Interviewer: What is the target?

Designer: A thioesterase from an unclassified Streptomyces, possibly just one domain of it. The binder is a nanobody.

Interviewer: These are the sequences, each numbered straight through, without antibody-specific numbering.

Target: MDPQTAQKILVDNFAPWVLDLNLTVEEVGARHAVLRLPWDARLARDGGGMSGQAMMAAADTATVIAVSAARDAYGPMTTVQQSTSFQRPVVGADVLVDARVTKLGRRMAFAEITLTAEGADEPAARASTVYALLG

Starting nanobody: QVQLVESGGGLVQAGGSLRLSCAASGYTSGLRTMGWFRQAPGKEREGVAAMLLDIDIPLYADSVKGRFTISRDKGKNTVYLQMDSLKPEDTATYYCAATGVYRFNKDYDHWGQGTQVTVSS

Structure prediction before any mutation:
């Protein structure tokens, strides 16, 4: 899957509020994708840090791109499970969302995601996801 | 407060070319996408091409990839659609559209009046 195909999937195939995050493709590989979640003051919660909801939505969305890359096709799928741990605040920085498929089965896909503020040595959050593949 | 003006439509024989232009004016600093849609009679409006302005990434519908090229003039807030190897199925009203978020084939906030492209056999 080439980066322009991944970007086209990313800007069309989600609810309008997810599209408003303005996620972009930084790279896409055989079983992974790295997206950029740009900093936007609208995503900050009280206290000025990026909201957990924005990061959870970005991690879930990045899984779709990584799974599509691993299948070399975009098709129906749905989130079955997501677990996210928030470990450090993000203030005024873009977040790199690195989603890696750990298992691609016939009906289920499993991914691990790290969310890292640009320029930071350590992730701000980590997630795991399970997706059902519906066709 | 954003105005979009299309130009360049017309009648062309199959295999021919046209170049559409769209100039944006007014409050344009918040725009993130400018793109082209088309609508044939009895069909839904569909996205044709889009330019993600901040990152200069062109996106295309599969039906036009390799035949159409979107480009921009940053100094004039103008996008162009070069349409080569035109086919009768490309016949439609073509609309310029713009929005403050990254989009391809979803609702845009600002629309031009449209310009007719007719491709004869």
């Amino acid at each position: 899957m080439d980066p322009q195909t991944a970007q086209k999937i990313l800007v069309d195939n989600f609810a309008p509020w997810v599209l408003d995050l303005n996620l972009t493709v930084e790279e896409v590989g055989a079983r992974h994708a790295v997206l950029r979640l740009p900093w936007d003051a609208r995503l900050a919660r009280d206290g000025g840090g990026m909201s957990g909801q924005a990061m959870m939505a970005a991690a879930d969305t990045a899984t779709v791109i990584a799974v599509s890359a691993a299948r070399d096709a975009y098709g129906p799928m749905t989130t079955v499970q997501q677990s996210t741990s928030f470990q450090r605040p993000v203030v005024g920085a873009d977040v790199l969302v690195d989603a890696r498929v750990t298992k691609l089965g016939r009906r289920m896909a499993f991914a691990e995601i790290t969310l890292t503020a640009e320029g930071a040595d350590e992730p701000a959050a980590r997630a795991s996801t399970v997706y059902a593949l519906l066709g | 407060q954003v105005q979009l003006v299309e130009s360049g439509g017309g009648l062309v024989q199959a295999g021919g070319s046209l170049r559409l232009s769209c100039a944006a004016s007014g409050y344009t600093s918040g725009l993130r996408t400018m793109g082209w849609f088309r609508q044939a009679p009895g069909k839904e409006r569909e996205g044709v091409a889009a330019m993600l302005l901040d990152i200069d990434i062109p996106l295309y519908a599969d039906s036009v990839k390799g035949r159409f090229t979107i480009s921009r003039d940053k100094g004039k807030n103008t996008v162009y659609l070069q349409m080569d190897s035109l086919k009768p199925e490309d016949t439609a009203t073509y609309y310029c559209a713009a929005t403050g978020v990254y989009r391809f084939n979803k609702d845009y906030d600002h629309w031009g009046q449209g310009t007719q492209v007719t491709v004869s056999s």

Where is the site?

Designer: Near the target's N-terminus, from helical residues Q7, K8, D12 and L19 to loop residue N22 and strand residue T24. The nanobody meets it mainly through its CDR2 and CDR3 loops. All the structures and binding effects here are computed predictions, not measurements.

Interviewer: Would you keep or drop the variant with V to T at position 101 of the nanobody?

Designer: Either way; predicted binding barely shifts, so the starting design remains the current lead. In CDR3, V101 rests against the target's D20 and N22. Threonine, similar in shape but more polar, retains only N22, suggesting the D20 contact is dispensable.

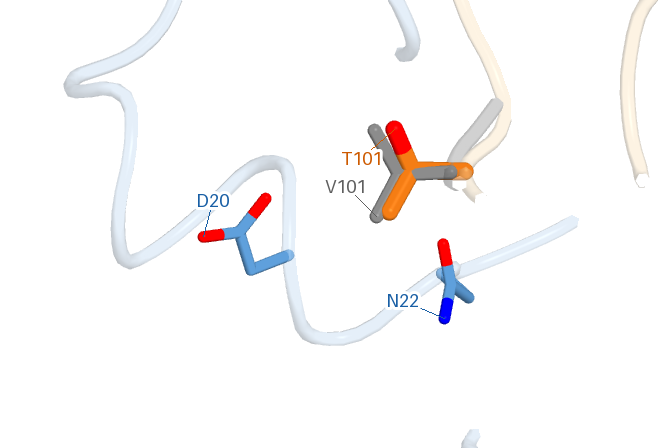
V to T at position 101 near target D20 and N22, with the old side chain gray, the new one orange and target residues blue. In every panel, a dashed line is a polar contact in that particular model; the discussion ignores those that don't recur across predictions.

Interviewer: Y to L at position 102: keep or toss?

Designer: Either. Modelled binding is about the same, and the lead stands. This CDR3 tyrosine lies against the target's N22 and T24, with a backbone hydrogen bond to N22. Leucine loses T24 but preserves both N22 interactions, so the ring seems optional.

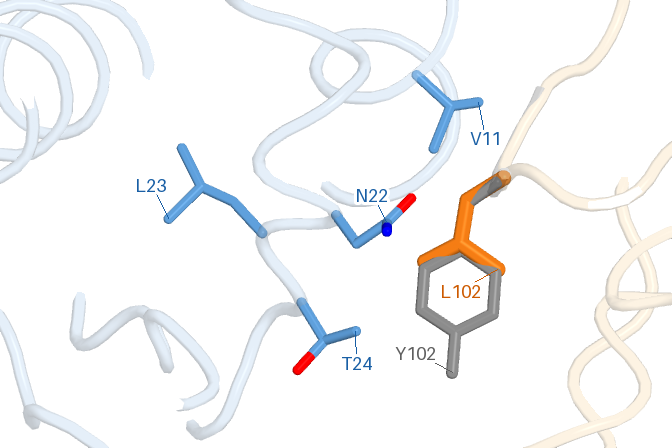
Y to L at position 102, with target V11, N22, L23 and T24.

Interviewer: Is R to K at position 32 likely to hurt the interaction?

Designer: No, it is predicted to stay about the same, so we retain arginine. R32, in CDR1, leans on the target's N22. Lysine keeps the charge but only grazes N22, apparently at little cost.

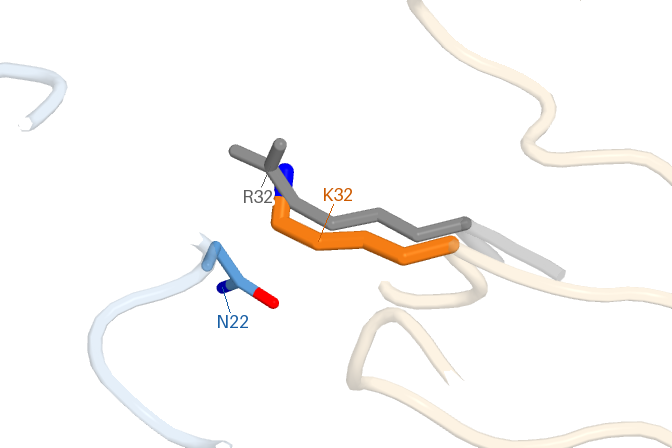
R to K at position 32, with target N22.

Interviewer: What is the expected outcome of R to N at position 32?

Designer: Likely comparable to the current lead, which stays. The short asparagine has no lasting target contact, and CDR3 rearranges its interactions. Y102 loses its backbone bond to the target's N22, R103 its salt bridge to D20, and K106 its bond to the D12 backbone. Meanwhile Y102 reaches the target's V11, and R103 hydrogen-bonds to that residue's backbone, which may compensate.

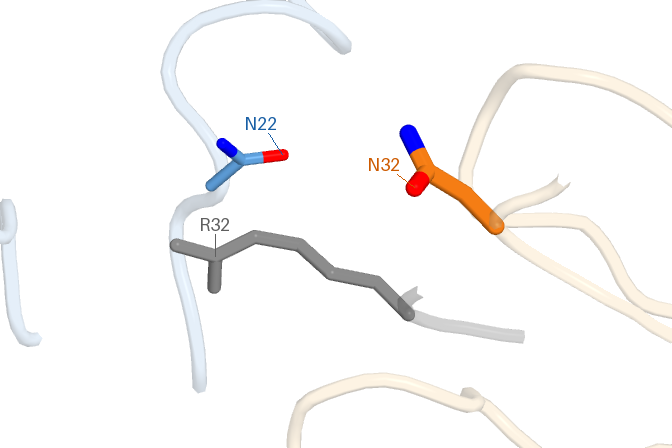
R to N at position 32, with target N22.

Interviewer: Gain, loss or no change from F to Q at position 104?

Designer: A predicted loss, so phenylalanine stays. F104, in CDR3, sits against the target's K8 and D12. Glutamine preserves the backbone hydrogen bond to D12 but loses that packing. New contacts from I57, L59 and N105 of the nanobody don't make up for it. A flat ring probably covers the hydrocarbon stretch of K8 better than a polar amide.

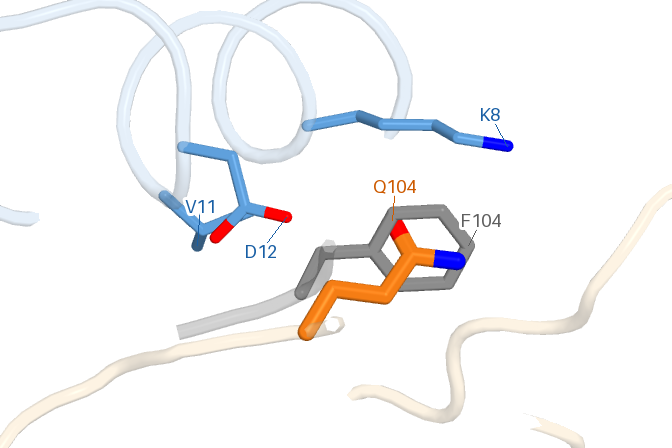
F to Q at position 104, with target K8, V11 and D12.

Interviewer: Would you keep or drop K to L at position 106?

Designer: Either way; computed binding hardly moves, and the lead is unchanged. K106, in CDR3, touches the target's D12 and hydrogen-bonds to its backbone. Leucine keeps only the touch, so neither that bond nor the positive charge looks essential here.

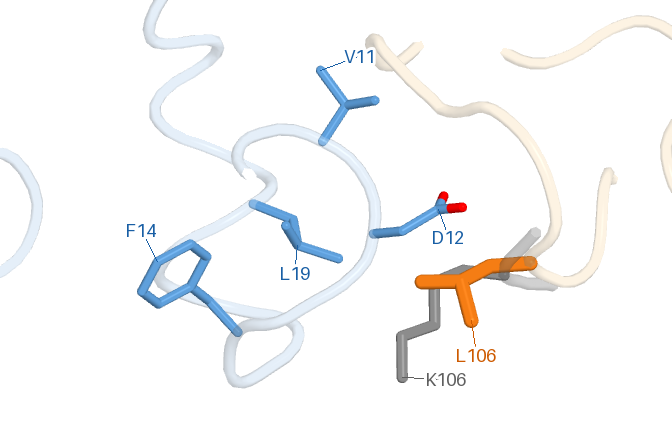
K to L at position 106, with target V11, D12, F14 and L19.

Interviewer: F to M at position 104: keep or toss?

Designer: Toss; predicted binding worsens. Methionine keeps the packing and backbone bond with the target's D12, and neighboring N105 gains contact there, but the K8 contact disappears. Being hydrophobic is apparently not enough; the ring's shape seems to matter.

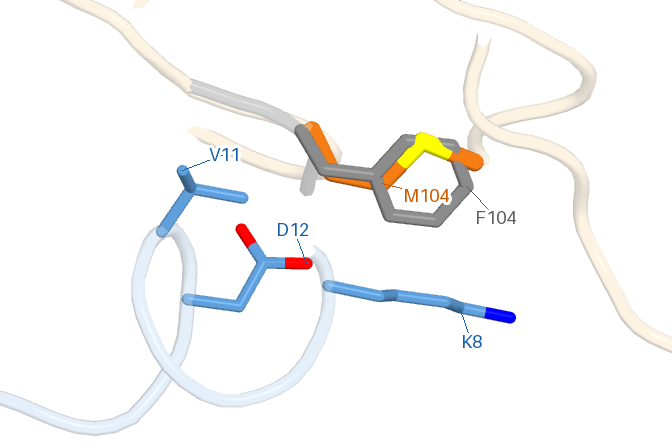
F to M at position 104, with target K8, V11 and D12.

Interviewer: Are D to N at position 54 and Y to F at position 102, together, likely to hurt?

Designer: No, they are predicted to help, and this variant becomes the current lead. In CDR2, D54 has no stable contact, whereas the uncharged N54 hydrogen-bonds to the target's N22. Without the hydroxyl, F102 trades N22 and T24 for the hydrophobic V11 and L19.

The surrounding interface shifts too. The nanobody's I57 replaces I55 against T24, V101 moves from D20 to P16, L52 leaves Q7, and R103 bonds to the V11 backbone. Since the mutations arrive together, neither can take sole credit.

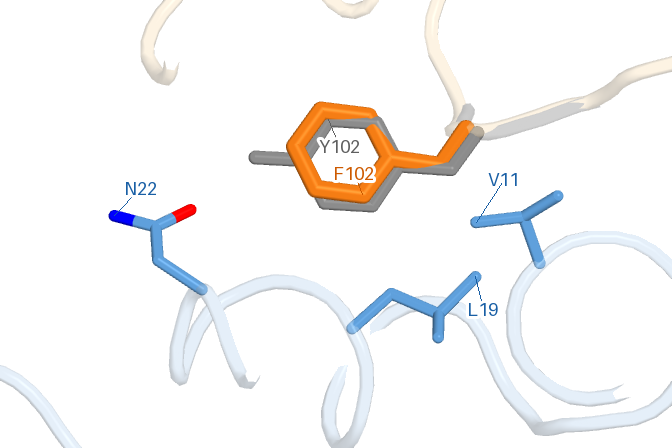
Y to F at position 102, with the old binder laid onto the new pose, beside target V11, L19 and N22.

Interviewer: What do you expect from R to Y at position 103?

Designer: Binding is likely impaired relative to the lead, so arginine stays. From CDR3, R103 donates a hydrogen bond to the target's V11 backbone. Tyrosine merely brushes V11 and D12, though the nanobody's I57 gains contact with Q7. Arginine's long, flexible reach probably suits that bond better.

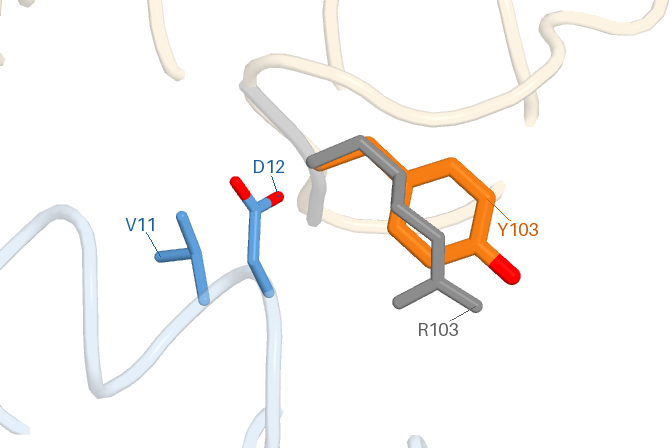
R to Y at position 103, with target V11 and D12.

Interviewer: Gain, loss or no change from L to G at position 59?

Designer: A large predicted loss, so we discard it. L59, in CDR2, nestles against Q7 and K8 on the target's helix. With glycine, no reliable binding arrangement emerges. Removing the side chain probably empties that contact and may loosen the loop.

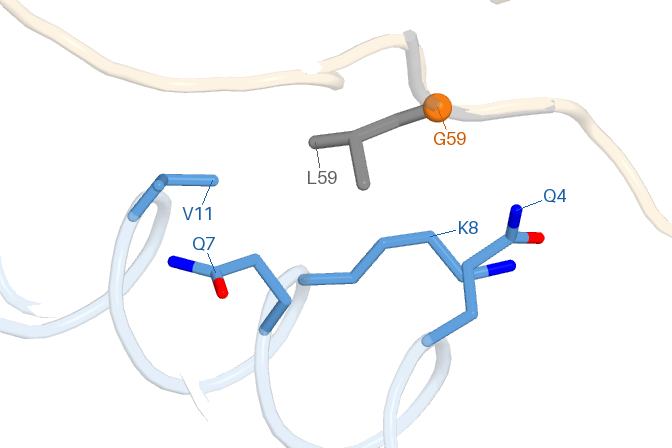
L to G at position 59, laid onto the earlier design's pose, with target Q4, Q7, K8 and V11.

Interviewer: Would you keep or drop F to I at position 104?

Designer: Drop it; predicted binding suffers badly. In the lead, F104 covers the target's K8 and bonds through its backbone to D12. With isoleucine, the nanobody can't be placed with confidence. A side chain branched near the backbone seems a poor substitute for the flat ring.

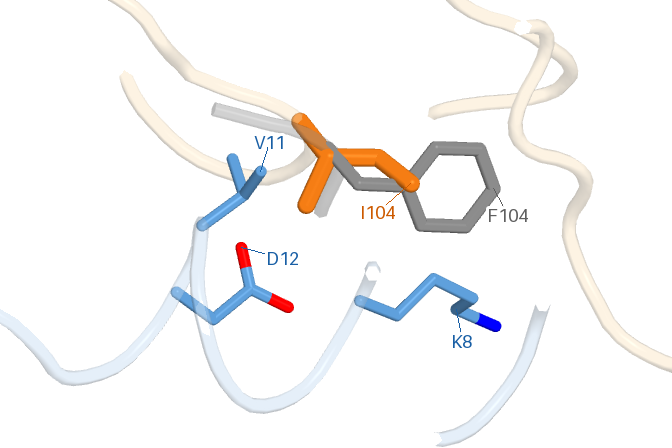
F to I at position 104, with target K8, V11 and D12.

Interviewer: L to I at position 52, plus K to E at position 106: keep or toss?

Designer: Toss; modelled binding is far worse. In the lead, L52 of CDR2 meets the target's V11, and K106 meets D12. The variant has no dependable pose. Glutamate could repel D12, or isoleucine's branching could fit poorly against V11, but this pair doesn't separate those explanations.

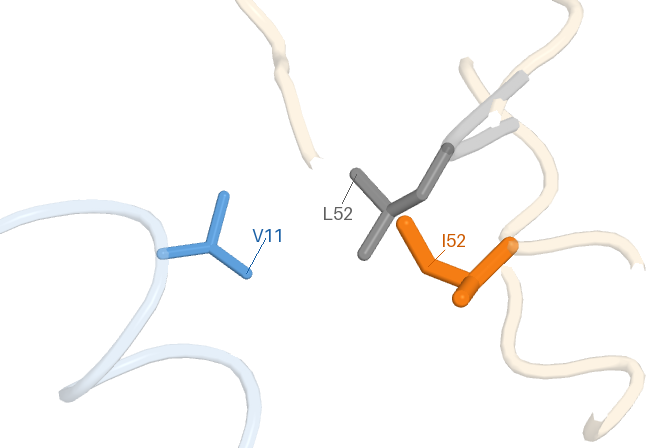
L to I at position 52, with target V11.

Interviewer: Is R to N at position 32 likely to hurt in the current lead?

Designer: Yes, it is predicted to hurt greatly, so R32 stays. Arginine only skims the target's D20, and asparagine makes no consistent contact. Yet the nanobody loses the contacts of I57 with T24, V101 with P16 and R103 with the V11 backbone, while L52 regains Q7. The direct contacts don't explain this; arginine may support the loops in this pose. A mutation tolerated in one design can be costly in another.

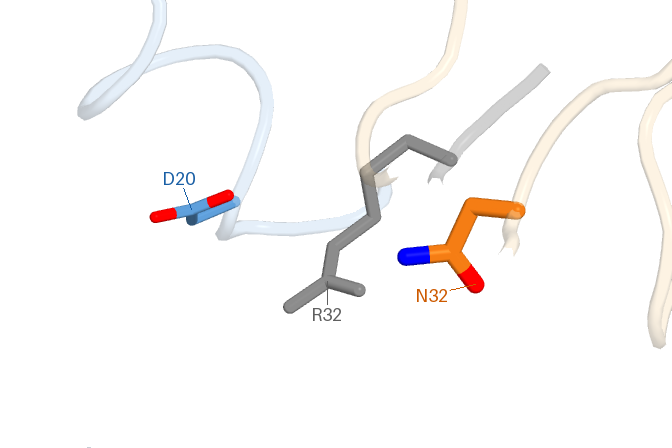
R to N at position 32, with target D20.

Interviewer: What is the expected outcome of L to H at position 52 with F to E at position 104?

Designer: Likely severely impaired, so the lead stands. The hydrophobic side chains facing the target's V11 and K8 both become polar, and no trustworthy pose results. Glutamate might pair with K8, but it also brings negative charge near D12. The blame can't be divided between the mutations.

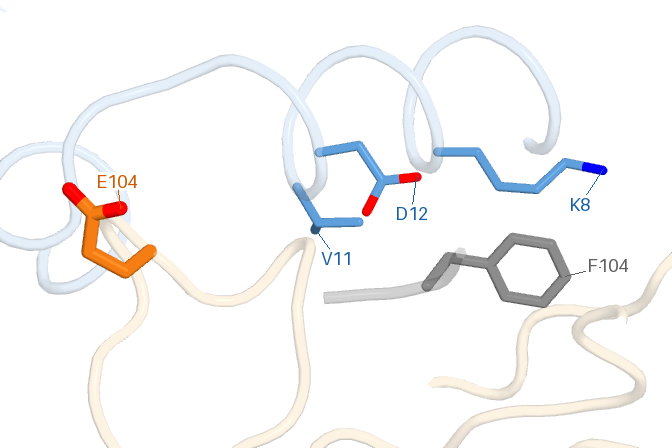
F to E at position 104, laid onto the earlier design's pose, with target K8, V11 and D12.

Interviewer: Gain, loss or no change from N to S at position 105?

Designer: A predicted gain, making this the current lead. N105, in CDR3, hydrogen-bonds to the target's D12 through its backbone. Serine keeps that and adds a side-chain bond, probably because its short hydroxyl is well placed for the carboxylate. The backbone of framework residue Y60 also gains a bond to the target's Q4.

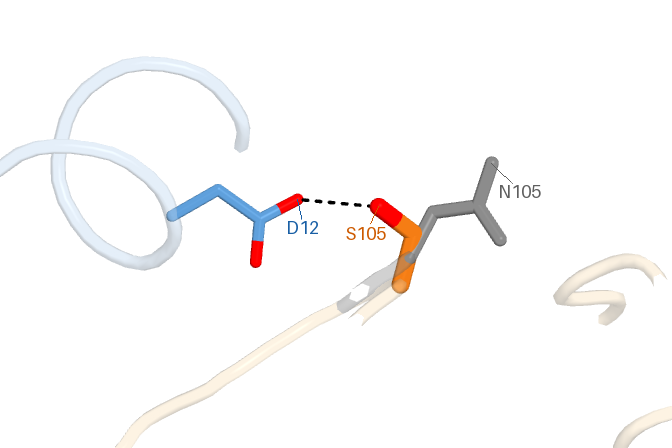
N to S at position 105, with target D12.

Interviewer: Would you keep or drop P to I at position 58 combined with S to F at position 105?

Designer: Drop it; expected binding falls sharply. P58, in CDR2, hardly reaches the target's Q4, while S105 bonds to D12, and the variant finds no convincing pose. Phenylalanine removes the hydroxyl and adds bulk, and losing proline may relax CDR2. Either could be responsible.

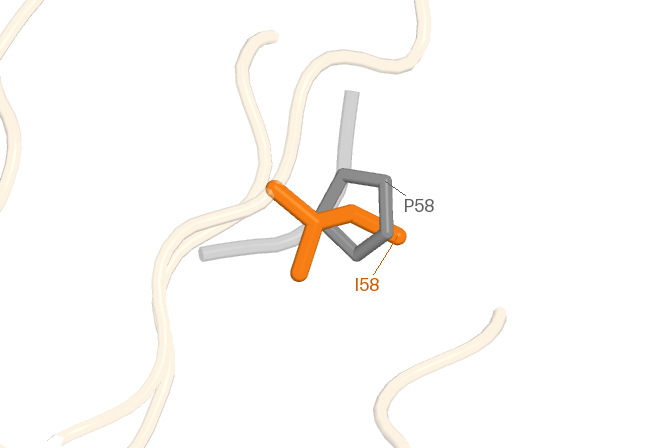
P to I at position 58, laid onto the earlier design's pose, with no target residue close enough to draw.

Interviewer: F to Q at position 102: keep or toss?

Designer: Keep; predicted binding improves, and this becomes the current lead. F102 lies against the target's V11, L19 and N22. Glutamine still contacts V11 and L19, and now hydrogen-bonds to N22. The bond between the nanobody's N54 and N22, which has lapsed in the preceding lead, also returns. This partly hydrophobic, partly polar spot seems to suit a hydrocarbon stem with an amide tip.

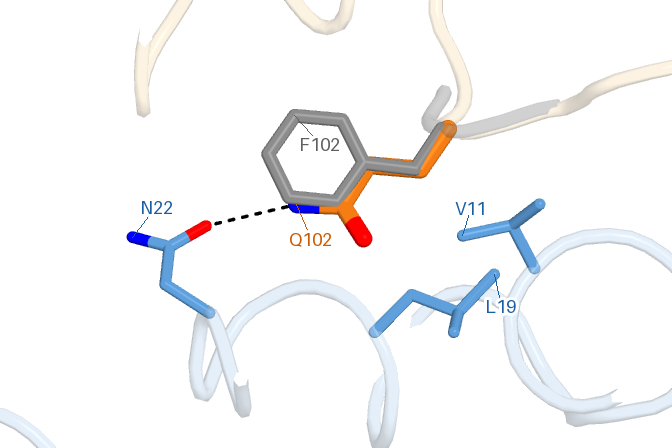
F to Q at position 102, with target V11, L19 and N22.

Interviewer: Is I to S at position 55 likely to hurt?

Designer: Yes, predicted binding weakens, so isoleucine stays. I55, in CDR2, presses against the target's N22, whereas the smaller serine holds no contact. The bonds from N54 to N22 and from Y60 to Q4 vanish too, suggesting that isoleucine's bulk helps seat the loop.

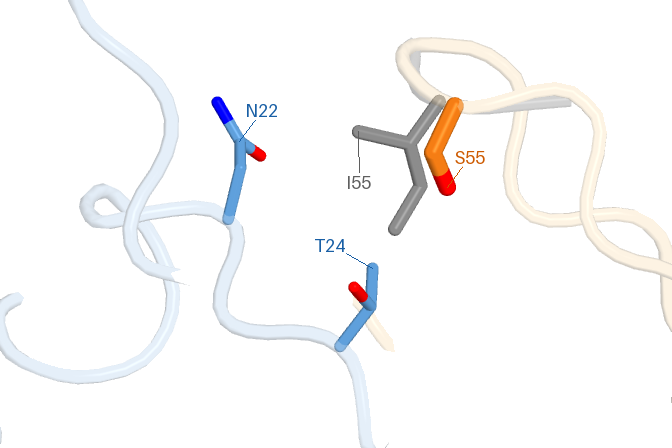
I to S at position 55, with target N22 and T24.

Interviewer: Which design is best overall?

Designer: The one carrying D to N at position 54, Y to Q at position 102 by way of F, and N to S at position 105. It is predicted to bind far better than the start, with a confidently modelled interface.

Its sequence is: QVQLVESGGGLVQAGGSLRLSCAASGYTSGLRTMGWFRQAPGKEREGVAAMLLNIDIPLYADSVKGRFTISRDKGKNTVYLQMDSLKPEDTATYYCAATGVQRFSKDYDHWGQGTQVTVSS

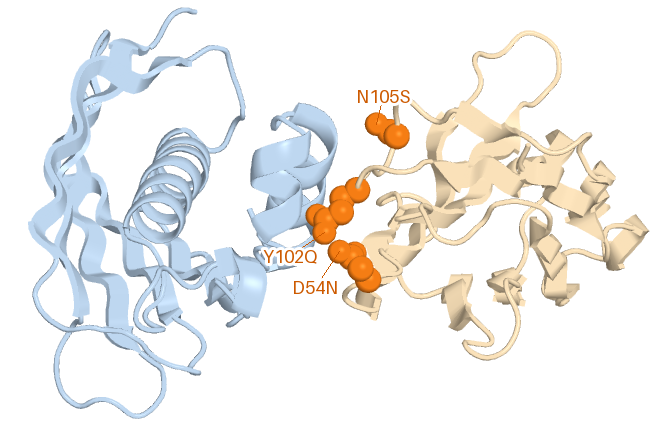
The whole final complex, with the target pale blue, the nanobody pale orange and side chains that differ from the start as orange spheres.

Interviewer: What does this target want from a binder?

Designer: Along the target's helix, the predictions favor leucine at binder position 59 against Q4, Q7 and K8, phenylalanine at 104 over K8, arginine at 103 reaching the V11 backbone, and a small hydroxyl at 105 for D12. Around the target's N22, they favor glutamine at 102, which also covers V11 and L19, and a bulky hydrophobic residue at 55. Asparagine at 54 bonds there too, though its contribution is never isolated. The best design also has L52 against V11, and framework salt bridges from D62 to the target's K8 and from K65 to D2.

The predictions argue against shrinking 55 or 59, replacing the ring at 104, or putting tyrosine at 103. Glutamate or added bulk near the target's D12 is suspect, though only from paired mutations. They also favor retaining R32 in this pose, however little of the target it touches.